# Varying a minibinder against RadB

The target is the DNA repair and recombination protein RadB from Methanomicrobiales.

Target sequence: MRNMRESTGSQALDALLGGGIEHKVITQFVGEPASGKTTFCLIAAVACLQTGRPVIWIDSEGFPVERFRQVAGDGVESLAENLFLYEPASFSQQGTMILEADRTIKAHKAGLVVVDSATALYRTELDKGRDAMQALTRQMLMLLGYAKRYDIPVLITNQVYWDPVKSTYTGLGGTALEHISKAIVRLERLNGLGERRAVLLKHRSLPAGSSFDFAMTGNGIGT

Starting minibinder: MVEELGDRVVILAPSVEEFKALRQLAKELSKETGKPAVLVHEYIAASGERLAMQGVWYKGIRVMRRVFNLETSNPEDKIKLSLKELKSEQ

Here is the predicted structure of the unmutated complex.
């Protein structure tokens, strides 16, 4: 049985993901700051809002209202009425708000949940080691449960860090986020002026390694 | 419950369902009074933390609904932020 794939509104991103973001799973955008993670989430959120379904957005990055208006274009006020912006102040509150989102999804029949970023507030808890990782795992499992129960996609964003053992950049959250996320797209800043690349690292039914280059534009992304 | 104050109209919704139902009233009161209309649902999360769901309309225009913790955030600051965002959209 194949899950529904929902168009993001970007032809290139849909093609990378085999038609769009998959329902019943968590899709992760991982990358350095300014690589386009939030913009990809905004593009998908606007597409969902345009179908008349609400979006839940749990924000720890500072929600970019001007960028949202740019991506949404005409009619942004109508779309904004169905955007639920959760603003946790701590990693513990992120967990509370993920738990409470169940009520909002059910009451308003939300079509998408975004957590941008899943790891920014988690980063402040790294000195707590395993306890913080267990809490992150519980939060991600709640999100996966919502994806399955309500038959919707869930998007998370994640920041990279330098891994000195592997001598490479990897996402925060270790195997918990890698294992729980069934689709992972890495966003990279390229050496060229304004150029970026999206690389499919993991997908349940597509081979890793596909990519496309893009630039940030006034209304989203351009290829 | 609706209360008109000197600088705003406040609408208290006792449930998420009533919050949804009262959005049109908040929009209309923001137009009729010329004041910001603030629609609020405050509740206690399963964790015991106090949360607020808040919407702000001004001249019939709104930005997104905000959900925040009452113990760590000042509701007045969230109103001011929403009004600033409404002005930047003009």

Every structure and change in binding described here is a computational prediction, not a laboratory measurement.

1. The first step makes two mutations in the binder, R23V and E85G. R23, in helix 1, hydrogen-bonds to target N82, while E85, in helix 2, rests against target V65. The pair comes out far behind the starting design in the prediction, and no reliable bound arrangement emerges. Valine cannot make the hydrogen bond and glycine may loosen the helix, but either could be responsible. The starting design remains the baseline.

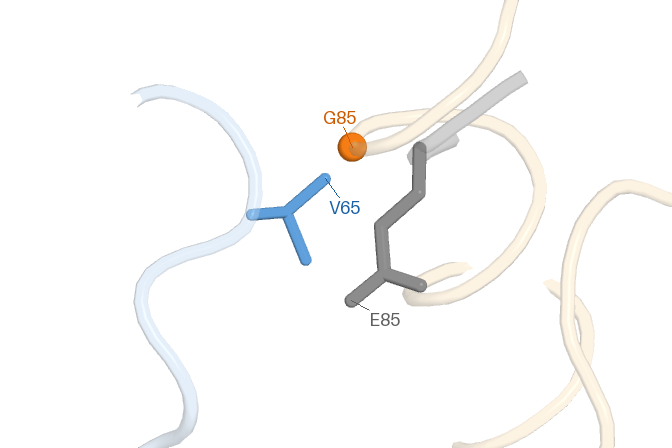
Binder mutation E85G beside target V65, with the old side chain in gray, the new one in orange and the target in blue. Only one of the repeated predictions is pictured each time, with dashes for its possible hydrogen bonds; the text follows the consensus of the predictions, so the two can differ.

2. R65P changes a binder loop residue that touches target F84 and hydrogen-bonds to the target backbone at E81, L83 and L85. The mutation is predicted to strengthen binding greatly and joins the baseline. Proline keeps only the bond to L85, but nestles against E81, L83 and F84. Its ring probably holds the loop in a shape that suits the target strand, outweighing the lost bonds.

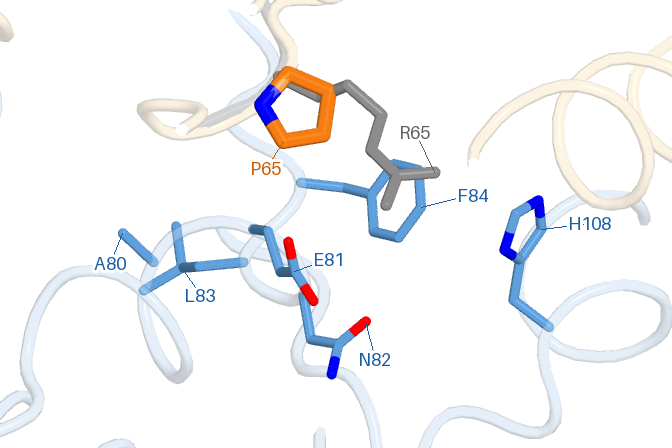
R65P with target A80, E81, N82, L83, F84 and H108.

3. Next come V67E and E89A. Binder V67, in strand 5, pairs with the backbone of target L85 and E87 and touches Y86. Binder E89, in helix 2, forms a salt bridge with target R69 but lies near the like-charged E77. This variant badly underperforms in silico and is dropped. Its placement on the target is uncertain. A charge on the pairing strand may be disruptive, though the two mutations are not tested separately.

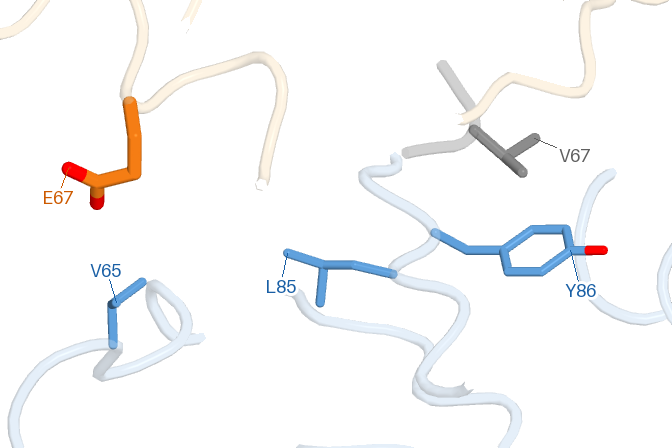
V67E laid onto the earlier design's pose, with target V65, L85 and Y86.

4. M64V shortens a binder loop residue that touches target F63, A80 and L83. The result is inferior by the score, so methionine stays. Valine keeps A80 and L83 and picks up L85, but no longer reaches F63. A long, flexible side chain seems to fit this hydrophobic patch better than a short, branched one.

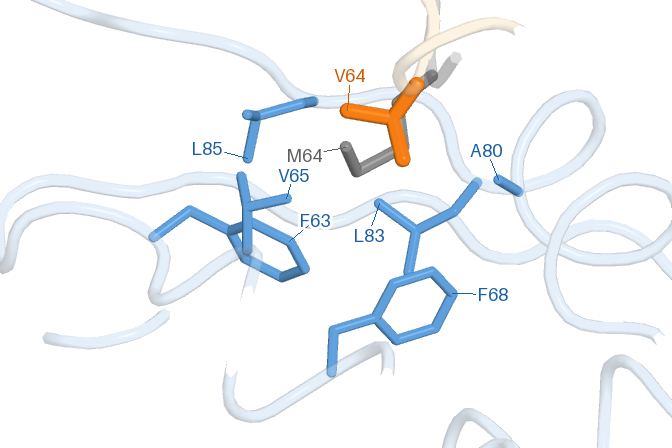
M64V among target F63, V65, F68, A80, L83 and L85.

5. V67I returns to binder strand 5, where valine lies against target Y86. The prediction is essentially unchanged, and the baseline keeps valine. Isoleucine preserves the backbone pairing and the Y86 contact while also reaching target F84. There appears to be room for the extra carbon, but little reward for it.

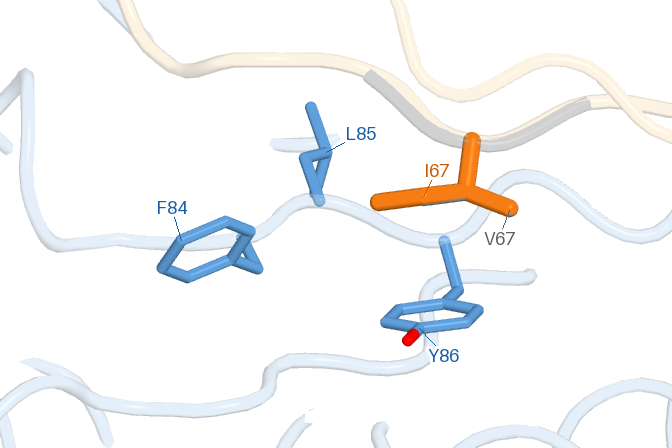
V67I beside target F84, L85 and Y86.

6. F68L replaces a phenylalanine in binder strand 5 that only grazes target E87 and M97. It is predicted to destabilize the complex severely and is set aside. Leucine touches E87, and elsewhere binder S47 loses its hold on target T96. The local contacts hardly explain so large a loss; perhaps the ring supports the binder's own fold.

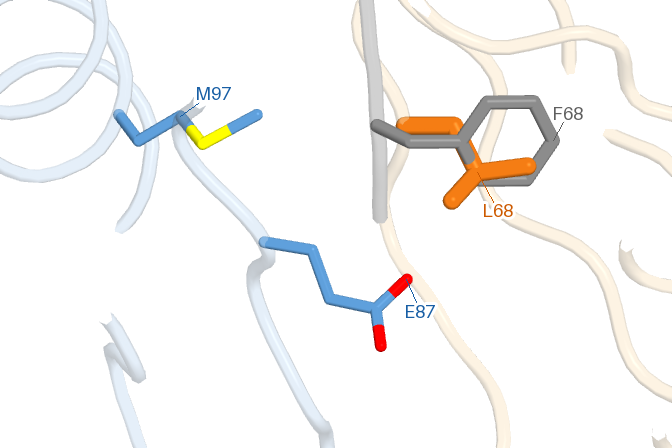
Binder F68L near target E87 and M97.

7. K20Q alters binder helix 1, where lysine hydrogen-bonds to the backbone of target A107 and leans on H108. The variant comes out level in the prediction and is not kept. Glutamine retains the H108 contact without the hydrogen bond, while binder V16 gains a contact with target T104. That bond therefore looks dispensable.

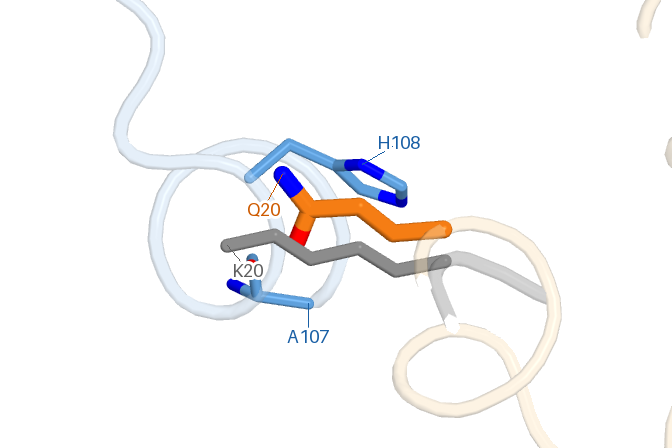
K20Q with target A107 and H108.

8. E89F removes the glutamate in binder helix 2 that pairs with target R69 and sits near the acidic E77. This mutation outperforms the baseline in silico and is carried forward with R65P. The ring settles among target V65, F68, R69, V76, E77 and A80. Covering this largely nonpolar surface and relieving charge repulsion probably repay the lost salt bridge.

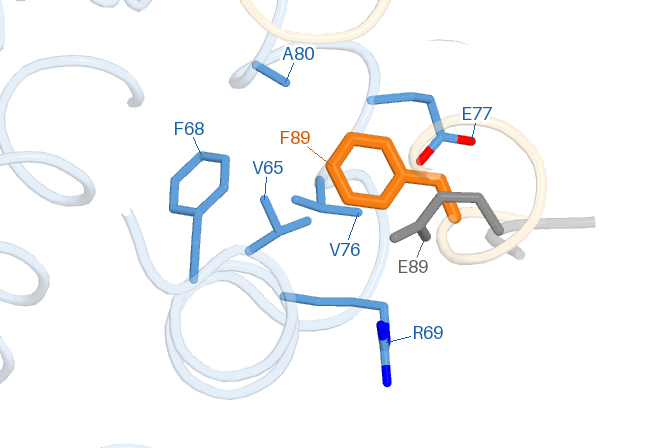
E89F among target V65, F68, R69, V76, E77 and A80.

9. S47E and R66F are made together. Binder S47, in a loop, hydrogen-bonds to target T96, while binder R66, in strand 5, touches target L85 and forms a salt bridge with E87. By the score the variant is far inferior, and the baseline stands. Glutamate only brushes T96, and phenylalanine keeps arginine's neighbors without the charge pairing. Either lost polar interaction could account for the decline.

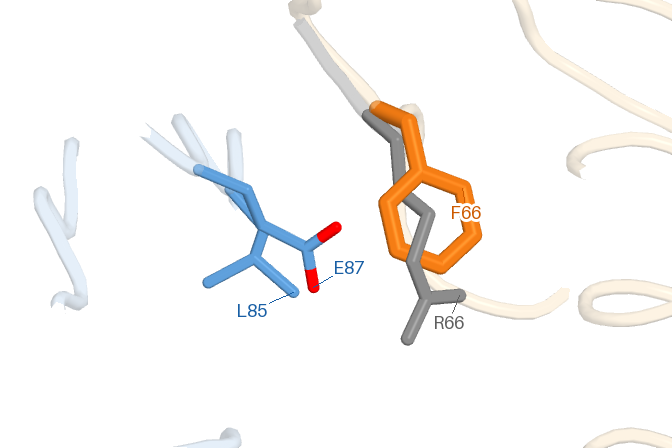
R66F beside target L85 and E87.

10. This step combines R62L and F89I. The binder's loop residue R62 touches target E81 and hydrogen-bonds to its backbone, while F89 covers the target patch around V76. Predicted binding hardly moves, and neither mutation is retained. Leucine still meets E81, and isoleucine touches just target V65 and E77. A smaller hydrophobic residue may suffice at 89, unless the two effects cancel.

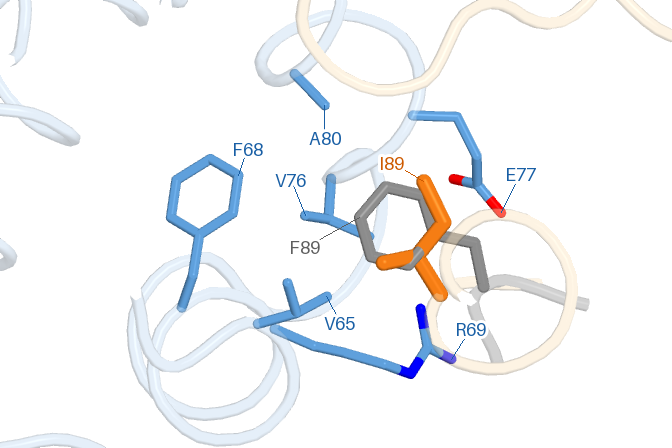
F89I with target V65, F68, R69, V76, E77 and A80.

11. V63A and E85F follow. Binder V63, in a loop, skims target A80 and E81, and binder E85, in helix 2, contacts target V65. The pair is predicted to stabilize the complex, and both enter the baseline. Alanine stays peripheral, whereas F85 spreads over target V65, R69 and A80. Binder S88 gains a hydrogen bond to R69, although binder R23 loses its bond to target N82. The added aromatic packing is a plausible cause, but neither mutation is isolated.

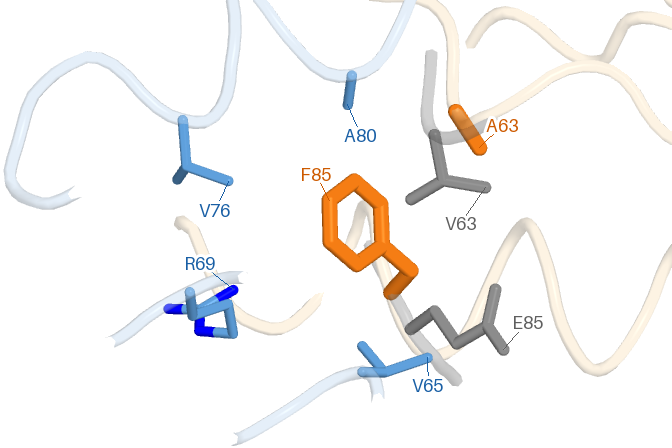
E85F and V63A with target V65, R69, V76 and A80.

12. Y43F takes the hydroxyl off a tyrosine in binder strand 3 that lies against target E100. The two versions perform alike in silico, so tyrosine stays. Phenylalanine makes the same contact, suggesting that the hydroxyl adds little here.

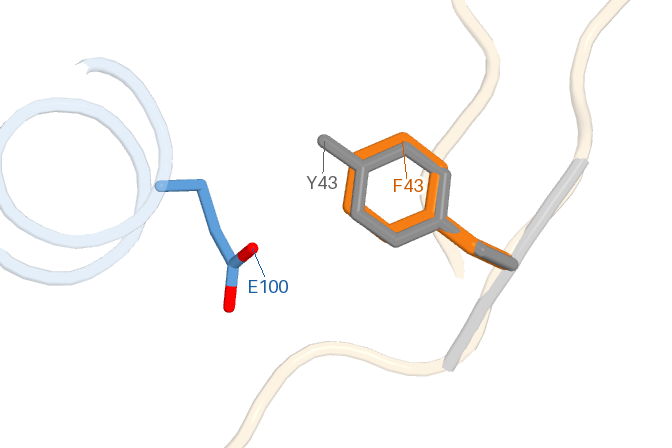
Y43F against target E100.

13. E49Y and K78F exchange two charged binder residues for aromatic ones. E49, in strand 4, hydrogen-bonds to target T96, and K78, in helix 2, forms a salt bridge with target E87. Together they are predicted to weaken binding sharply, and both are discarded. The model finds no dependable way to seat this variant. Losing a charge partner for E87 may matter, as may crowding near T96.

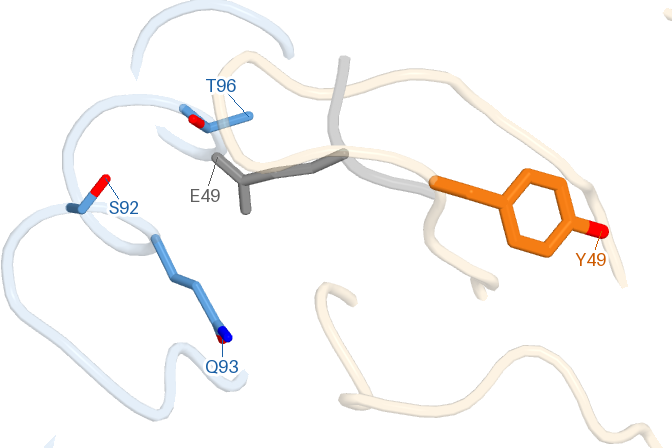
E49Y laid onto the earlier design's pose, with target S92, Q93 and T96.

14. F19D puts an acid in binder helix 1, where phenylalanine makes only glancing contact with target F84 and H108. It comes out behind in the prediction and is not adopted. Aspartate finds no lasting partner on the target, and binder V16 and K20 lose interactions around target A107 and H108. The ring probably helps position the helix for its neighbors.

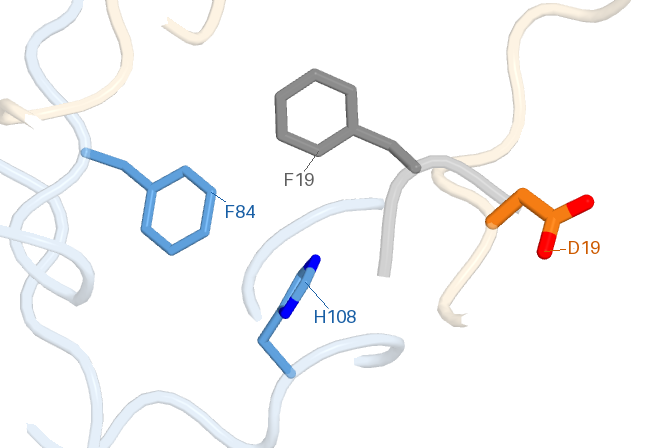
F19D near target F84 and H108.

15. E49Q is paired with I61R. Binder E49 touches and hydrogen-bonds to target T96, and the binder's loop residue I61 rests on target E77. The variant ties by the score, leaving the baseline unchanged. Glutamine keeps T96, adds a hydrogen bond to target S92 and touches Q93. Arginine meets E77 without forming a salt bridge, and binder F85 loses contact with target R69. Small gains and losses may balance.

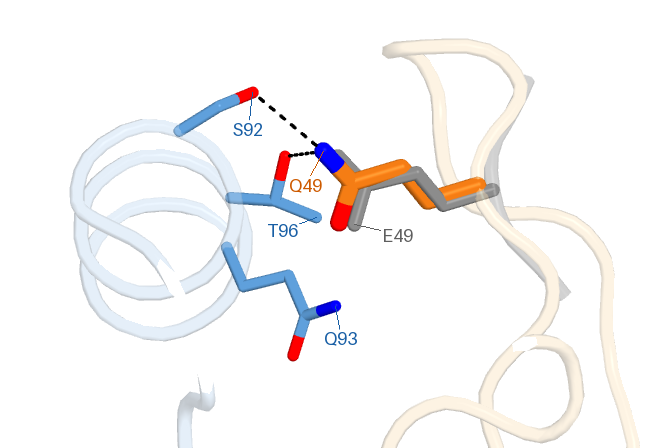
E49Q with target S92, Q93 and T96.

16. V16I enlarges a residue in binder helix 1 that touches target R103 and makes a backbone hydrogen bond to H108. The predicted stability of the complex is about the same, and valine remains. Isoleucine contacts target R103, T104, A107 and H108, but the hydrogen bond disappears and binder E17 slips off A107, which may offset the broader packing.

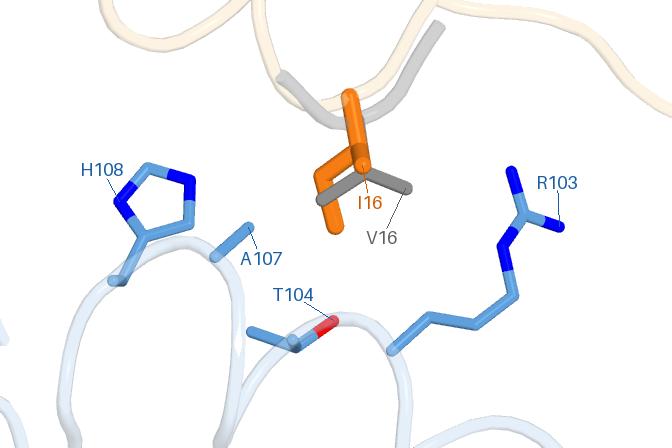
V16I among target R103, T104, A107 and H108.

17. E49Q now appears alone, replacing the binder glutamate that hydrogen-bonds to target T96. In silico it matches the baseline and is not carried forward. Glutamine again adds a bond to target S92 and a contact with Q93. Such polar contacts may do little more than replace interactions with water.

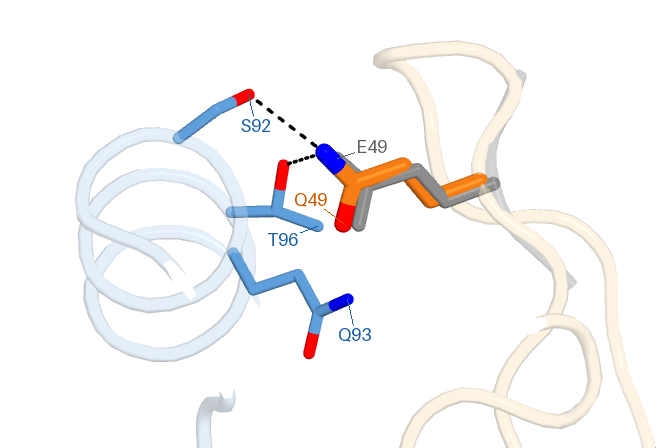
E49Q on its own, beside target S92, Q93 and T96.

The best design overall carries R65P, E89F, V63A and E85F. It comes out far ahead of the start in the prediction, and its interface is modelled with confidence.

Final sequence: MVEELGDRVVILAPSVEEFKALRQLAKELSKETGKPAVLVHEYIAASGERLAMQGVWYKGIRAMPRVFNLETSNPEDKIKLSLKFLKSFQ

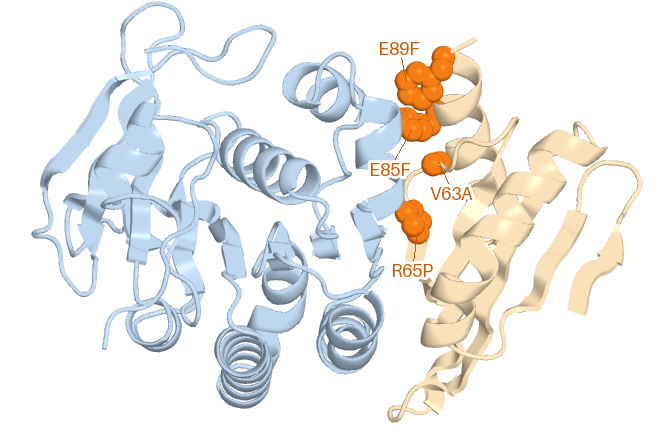
The whole final complex, with the target in pale blue, the binder in pale orange and side chains that differ from the start as orange spheres.

The predictions favor a binder that pairs its backbone with the target strand around L85. Proline suits binder position 65, and either valine or isoleucine suits 67. Nearby, methionine is preferred to valine at 64. From helix 2, they favor hydrophobic side chains facing the target patch around V65, V76 and A80. Phenylalanine at binder position 89 helps on its own, and phenylalanine at 85 does well in combination with V63A.

Around this core, the favored design keeps the positive charges of binder R66 and K78 beside target E87, and the polar side chains of binder S47 and E49 beside target T96, with glutamine equally acceptable at 49. The evidence against disrupting these contacts comes only from paired mutations, as does the case against glutamate at 67 and glycine at 85. Conservative swaps at binder positions 16, 20 and 43 make little difference, even when they add contacts. Finally, the predictions favor keeping the binder's aromatic F19 and F68: they scarcely meet the target, yet the replacement tried at each is predicted to weaken binding.